Reshaping a minibinder for the lactose-specific EIIA component

A histidine on the side of a helix offers a binder both a flat ring to lean against and nitrogens for hydrogen bonding. One lies at this site on our target, the bacterial PTS system lactose-specific EIIA component. All structures and effects on binding described here are computed, not measured.

Target sequence: MNDQNTLNESEDQDPEMVSFGLIAQAGAARSMAFEALKAAKQGDFIHAEELLKQADSSILEAHHIQTSLLSKEARGEHTKVDVILVHAQDHLMTAILAKELIAEMVELYKKLDASA

Starting minibinder, 93 residues: SIIDIIEKLVVAVVRYYKRHKRYIDELIEIVDDDGDDNGRLRRFLEDDKDELDRTVERLLSALFSLMVRVARLSGVDVDDVFRELFRELDEDS

This is the structural model for those sequences.
């Protein structure tokens, strides 16, 4: 399994495939974060927290993709950096910003609900 | 205060949006200046710009709604809160 995954990762980790993987994880994280915000607005904080945890899982997966690139660099397998890869990193950072802001908003909604 | 926290979050979102959108626009100019029709790459950048716009719009809408709710619950004049916010945003221009 690991050997097949390493070989597949080497062939599947050209810059465009890595970039699309990062964008997919960023999109998933952003989507789940906004669903969490919607749940929090409705007072469903258990569901909001579950969605935030799922968003965190997508962000963690994106970090694993990045760590895989660092491991390849340490083995001398250099990844091409292009405009799409750089933009994919920005896309991920935007998703992380959205998730962090929404997590703070969920906490504020909890405080407002407890005061009511 | 909670209003101060929300104001700081709005400023951070606006600052990030301005910088990130300018970055994307500069990338599109580079693609256009090559003289080549990089249709897939340009379309990808346009899609990401649209997604950035939508994400920021949703975040700001949510932050504005939360700011109004907190101001009303706290007995603070909503107009004063937004006046201060826009003053801060103008200083960041």
């Amino acid at each position: 399994m690991n050997d097949q995954n390493t070989l597949n990762e080497s062939e599947d980790q050209d810059p465009e495939m890595v970039s699309f993987g990062l964008i997919a994880q960023a999109g998933a994280a952003r989507s789940m974060a906004f669903e969490a915000l919607k749940a929090a607005k409705q007072g469903d904080f258990i569901h909001a927290e579950e969605l935030l945890k799922q968003a965190d899982s997508s962000i963690l997966e994106a970090h694993h993709i990045q760590t895989s690139l660092l491991s390849k660099e340490a083995r001398g397998e250099h990844t091409k950096v292009d405009v799409i890869l750089v933009h994919a990193q920005d896309h991920l950072m935007t998703a992380i910003l959205a998730k962090e802001l929404i997590a703070e908003m969920v906490e504020l909604y909890k405080k407002l609900d407890a005061s009511a | 205060s909670i209003i101060d926290i929300i104001e700081k979050l709005v400023v951070a979102v606006v600052r990030y949006y301005k910088r990130h959108k300018r970055y994307i626009d500069e990338l599109i100019e580079i693609v256009d200046d090559d003289g080549d029709d990089n249709g897939r790459l340009r379309r990808f950048l346009e899609d990401d710009k649209d997604e950035l716009d939508r994400t920021v719009e949703r975040l700001l809408s949510a932050l504005f709604s939360l700011m109004v709710r907190v101001a009303r619950l706290s007995g603070v004049d909503v107009d004063d809160v937004f006046r201060e916010l826009f003053r801060e945003l103008d200083e960041d221009s």

That histidine is the target's H87. Its helix continues through D90 and H91 into a largely nonpolar stretch from L97 to L112, and the binder meets this surface with its first two helices. Each variant puts substitutions into the binder and is compared with the best design so far.

With D48N, E51W and R58L installed in helix 2, the binder is predicted to be about equivalent to the start. N48 keeps the hydrogen bonds to target H87 and H91 and adds one to D90, while L58 still rests on target F34. W51 spreads over target A26, G27 and T94 but gives up the salt bridge to R30. Gains and losses may cancel, and the starting design stays.

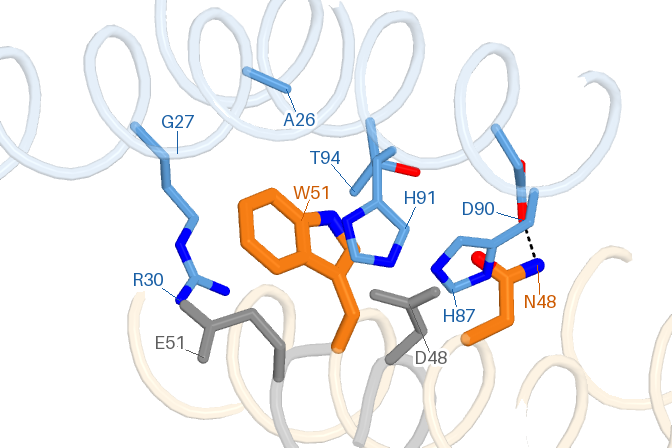
E51W and D48N near target R30, H87, D90 and H91, with old side chains gray, new ones orange and target residues blue. Here and below, any dashes link polar atoms that lie close in one sampled model; some don't hold up in repeat predictions, and the text doesn't count them.

Predicted binding after L45Y and S65E, both in helix 2, is far better. L45 lay against target H87, and tyrosine keeps that contact while reaching V83 and hydrogen bonding to its backbone. S65 had no lasting partner, whereas the longer, negative glutamate pairs with target K41. Either could drive the gain, and both are carried forward.

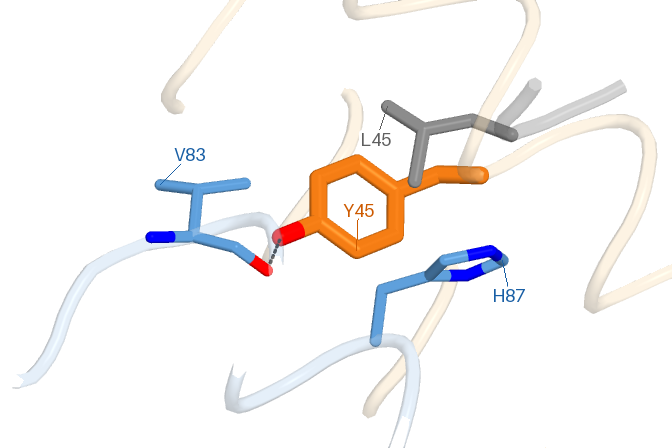
L45Y with target V83 and H87.

Under L41M, A62G and L63A in helix 2, computed affinity moves sharply downward. M41 makes firmer contact with target I84, but the smaller residues at 62 and 63 now only graze target M105. Lost nonpolar contact is a plausible cause, and glycine may also weaken the helix. The variant is dropped.

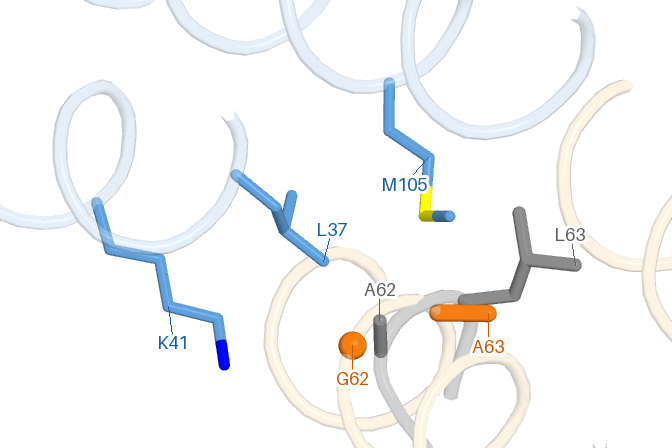
A62G and L63A with target L37, K41 and M105.

I24T in helix 1 and F44N in helix 2 seem to diminish predicted affinity greatly. I24 only brushed the target, but F44 covered target I84 and H87. Neither polar replacement holds a contact, and binder D48 loses its hydrogen bond to target H91. Removing the ring looks the likelier cause, and neither substitution stays.

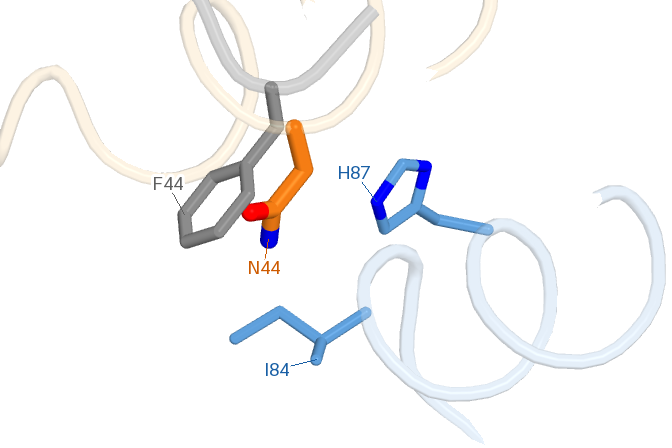
F44N with target I84 and H87.

The variant with D48S and L66N in helix 2 likely binds far more loosely, according to the model. D48 had hydrogen bonded to target H87 and H91, and L66 had nestled among target M105, L108 and Y109. Serine may be too short and asparagine too polar for these jobs, but the model cannot place this binder reliably, so its new contacts are unknown. It is set aside.

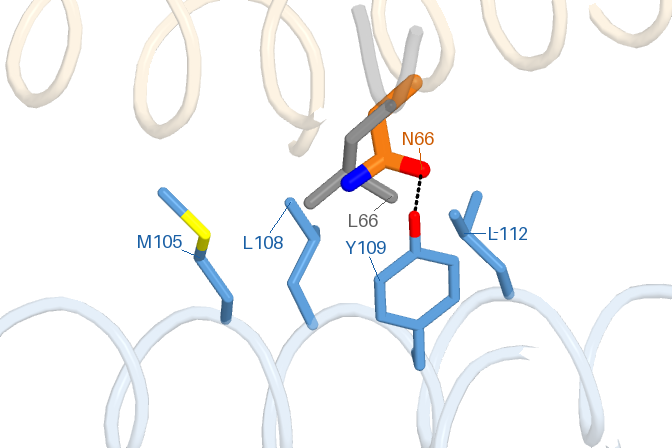
L66N with target M105, L108, Y109 and L112.

With L9F in helix 1 and F44A in helix 2, we expect a much inferior binder. Position 9 shifts from target L101 to E104 and L108, and binder I6 loses contact with L108. A44 still meets target H87 but no longer reaches I84. Added bulk at one position or lost bulk at the other could be responsible, and both are discarded.

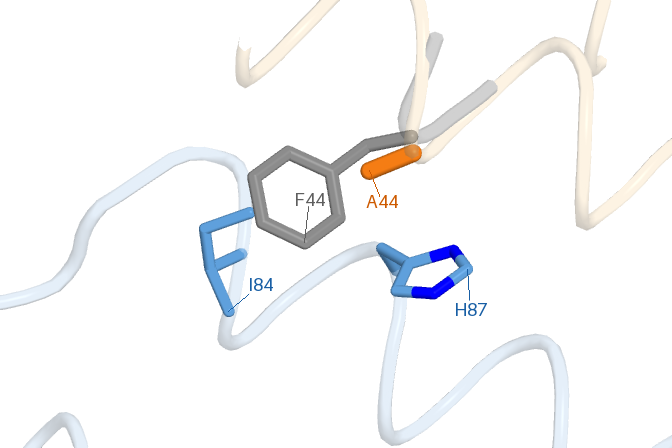
F44A with target I84 and H87.

Modelled binding after Y16F in helix 1 is better than that of the best design so far. Removing the hydroxyl costs a hydrogen bond to target T94, yet the ring stays on L97, which binder L59 now touches in place of L101. A hydrogen bond must repay the cost of shedding water, and perhaps this one did not. F16 is kept.

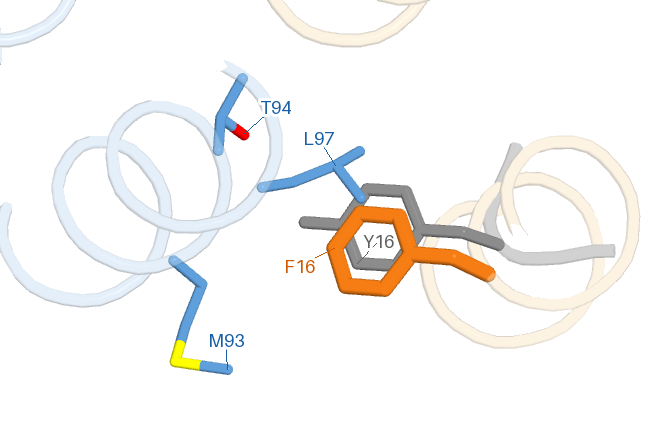
Y16F with target M93, T94 and L97.

Under L27W in helix 1 and V70Y in helix 2, predicted affinity falls steeply. Position 27 remains marginal, while Y70 keeps valine's contact with target L112 and adds a hydrogen bond to the backbone of L108. However, binder L9 and V13 leave target L101, and binder H20 loses a hydrogen bond to target D90. The large rings may displace helix 1, and neither is retained.

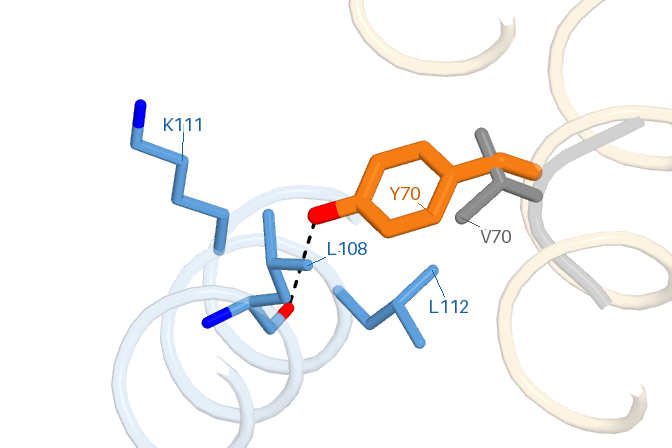
V70Y with target L108, K111 and L112.

I5K in helix 1, with F44A and L66V in helix 2, seems to weaken computed binding severely. I5 touched target L108, whereas lysine brings a positive charge near target K111. A44 hardly reaches target I84 and H87, and the shorter V66 loses M105. Repulsion and thinner packing could both contribute, so the variant is dropped without a single culprit.

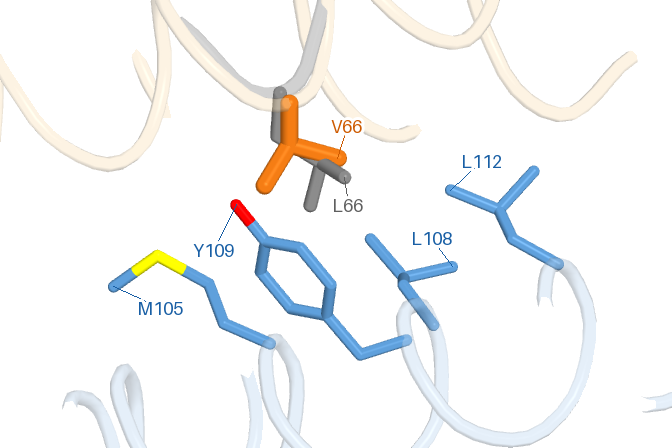
L66V with target M105, L108, Y109 and L112.

Combining F16V in helix 1 with D48L and L73F in helix 2 gives a binder predicted to be far looser. It removes the ring on target L97 and the carboxylate bonded to target H87, while enlarging a residue that only skimmed target L112. No dependable bound arrangement emerges, so new contacts cannot explain the result. The best design so far stands.

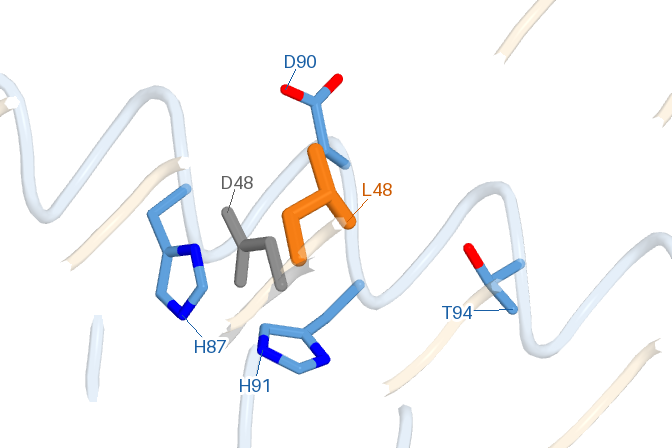
D48L with target H87, D90, H91 and T94.

With F44Y alone installed in helix 2, the model expects a far inferior binder. Tyrosine retains contact with target I84 and H87, including a backbone hydrogen bond to the latter, but loses V83. Binder L9 also leaves target L101. These modest shifts do not fully explain the drop, though the hydroxyl may be poorly accommodated. F44 stays.

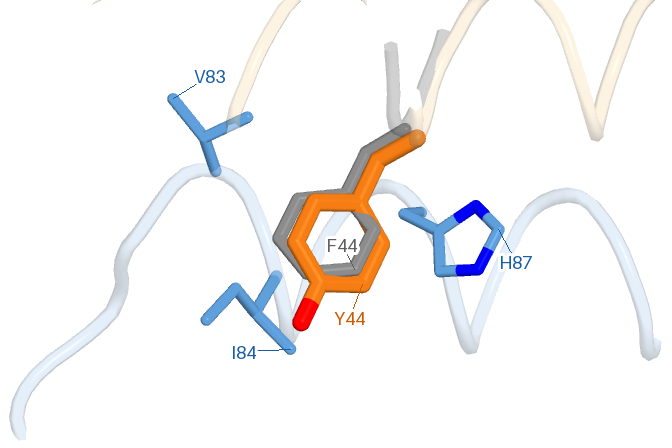
F44Y with target V83, I84 and H87.

Predicted binding after I5Q and Y23R in helix 1 is better. Q5 preserves contact with target L108 and, being polar but uncharged, hydrogen bonds to K111. Y23 only grazed target V86 and D90, whereas arginine forms a salt bridge with D90. Binder H20 loses its hydrogen bond to that aspartate but joins F16 against target M93. Better matching of polar partners probably helps, and the pair is carried forward.

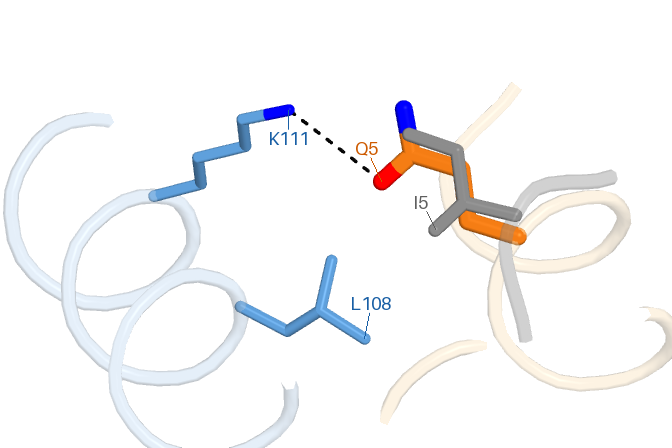
I5Q with target L108 and K111.

Under E46V and A62E in helix 2, computed affinity hardly moves. Position 46 has no persistent partner either way. E62 keeps contact with target M105, adds L37 and forms a salt bridge with K41. Binder E65 may already satisfy that lysine, leaving little to gain. Neither substitution is adopted.

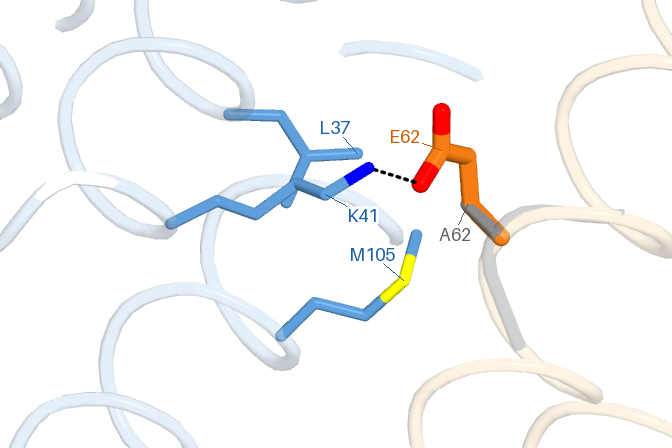
A62E with target L37, K41 and M105.

L9K, F16L and R23I in helix 1 seem to reduce predicted affinity greatly. K9 stays on target L101 and gains a salt bridge with E104. However, L16 trades target M93 and L97 for T94, and I23 touches target H87 instead of pairing with D90. The new charge pair apparently cannot offset the losses, and the variant is discarded.

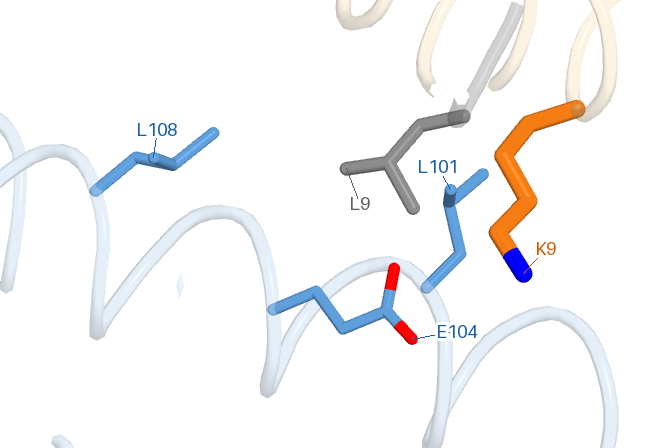
L9K with target L101, E104 and L108.

The R40E variant, changed in helix 2, is predicted to bind more loosely. Arginine formed a salt bridge with target E16, while glutamate carries the same charge as that residue and finds no stable partner. Since this substitution comes alone, it suggests that the salt bridge is useful. R40 remains.

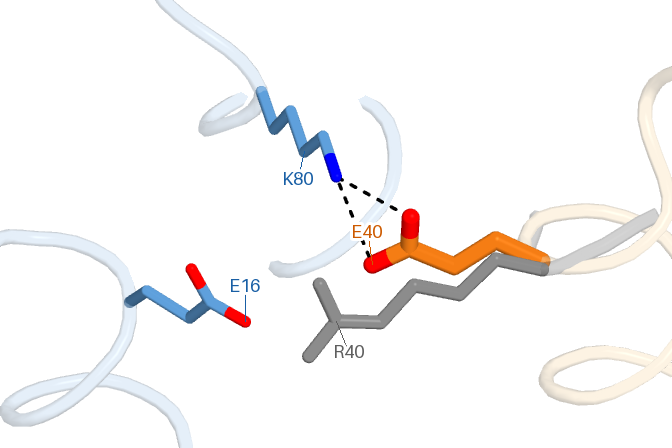
R40E with target E16 and K80.

With I2M installed at the start of helix 1, we expect an equivalent binder. Isoleucine touched target K111, and flexible methionine also reaches L108 and L112, while binder Q5 loses contact with L108. Contacts at this edge may simply be redistributed, so I2 stays.

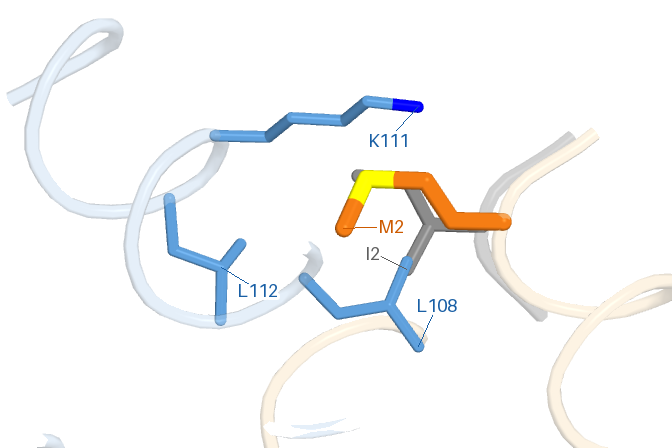
I2M with target L108, K111 and L112.

Modelled binding after A12R and V13A in helix 1, together with L41A in helix 2, is better. A12 had no regular partner, but arginine reaches target E100 for a salt bridge and lays its stem against L101. A13 largely withdraws from that leucine, and A41 retains contact with target V83. The salt bridge is an appealing explanation, though no variant isolates it. All three are kept.

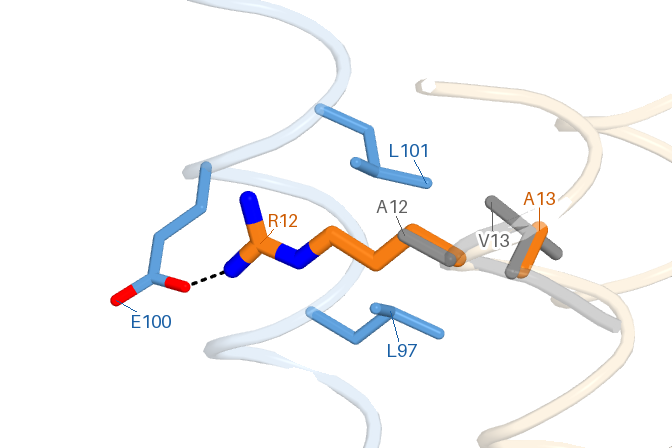
A12R and V13A with target L97, E100 and L101.

This is the best design overall, carrying I5Q, A12R, V13A, Y16F, Y23R, L41A, L45Y and S65E. Its interface is modelled with confidence, and it is predicted to bind far better than the start.

Final sequence: SIIDQIEKLVVRAVRFYKRHKRRIDELIEIVDDDGDDNGRARRFYEDDKDELDRTVERLLSALFELMVRVARLSGVDVDDVFRELFRELDEDS

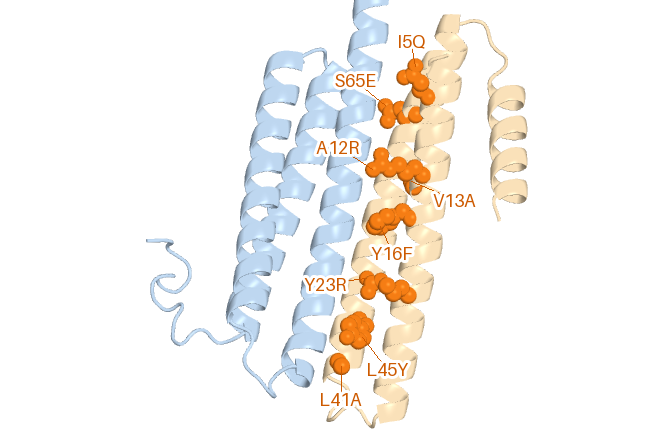
The final complex, with the target pale blue, the binder pale orange and side chains that differ from the start as orange spheres.

For this target, the predictions favor a nonpolar core with well-matched polar partners around it. Binder F16 covers target M93 and L97, while binder L9, L59, L63 and L66 cover the stretch from L101 to Y109. Around target V83 and H87, the favored arrangement has phenylalanine at binder position 44, tyrosine at 45 and a hydrogen-bonding side chain at 48. At the margins, it has binder arginines at 12, 23 and 40 facing target E100, D90 and E16, glutamate at 65 facing target K41, and glutamine at 5 facing target K111.

The predictions argue against a hydroxyl on the ring at binder position 16 or 44, and against reversing the charge at 40. Less directly, because the substitutions came in groups, they discourage shrinking 44, 63 or 66, placing lysine at 5, and adding large rings at 27 and 70. Extra contacts alone do not reliably improve predicted binding, so judge each by what it displaces.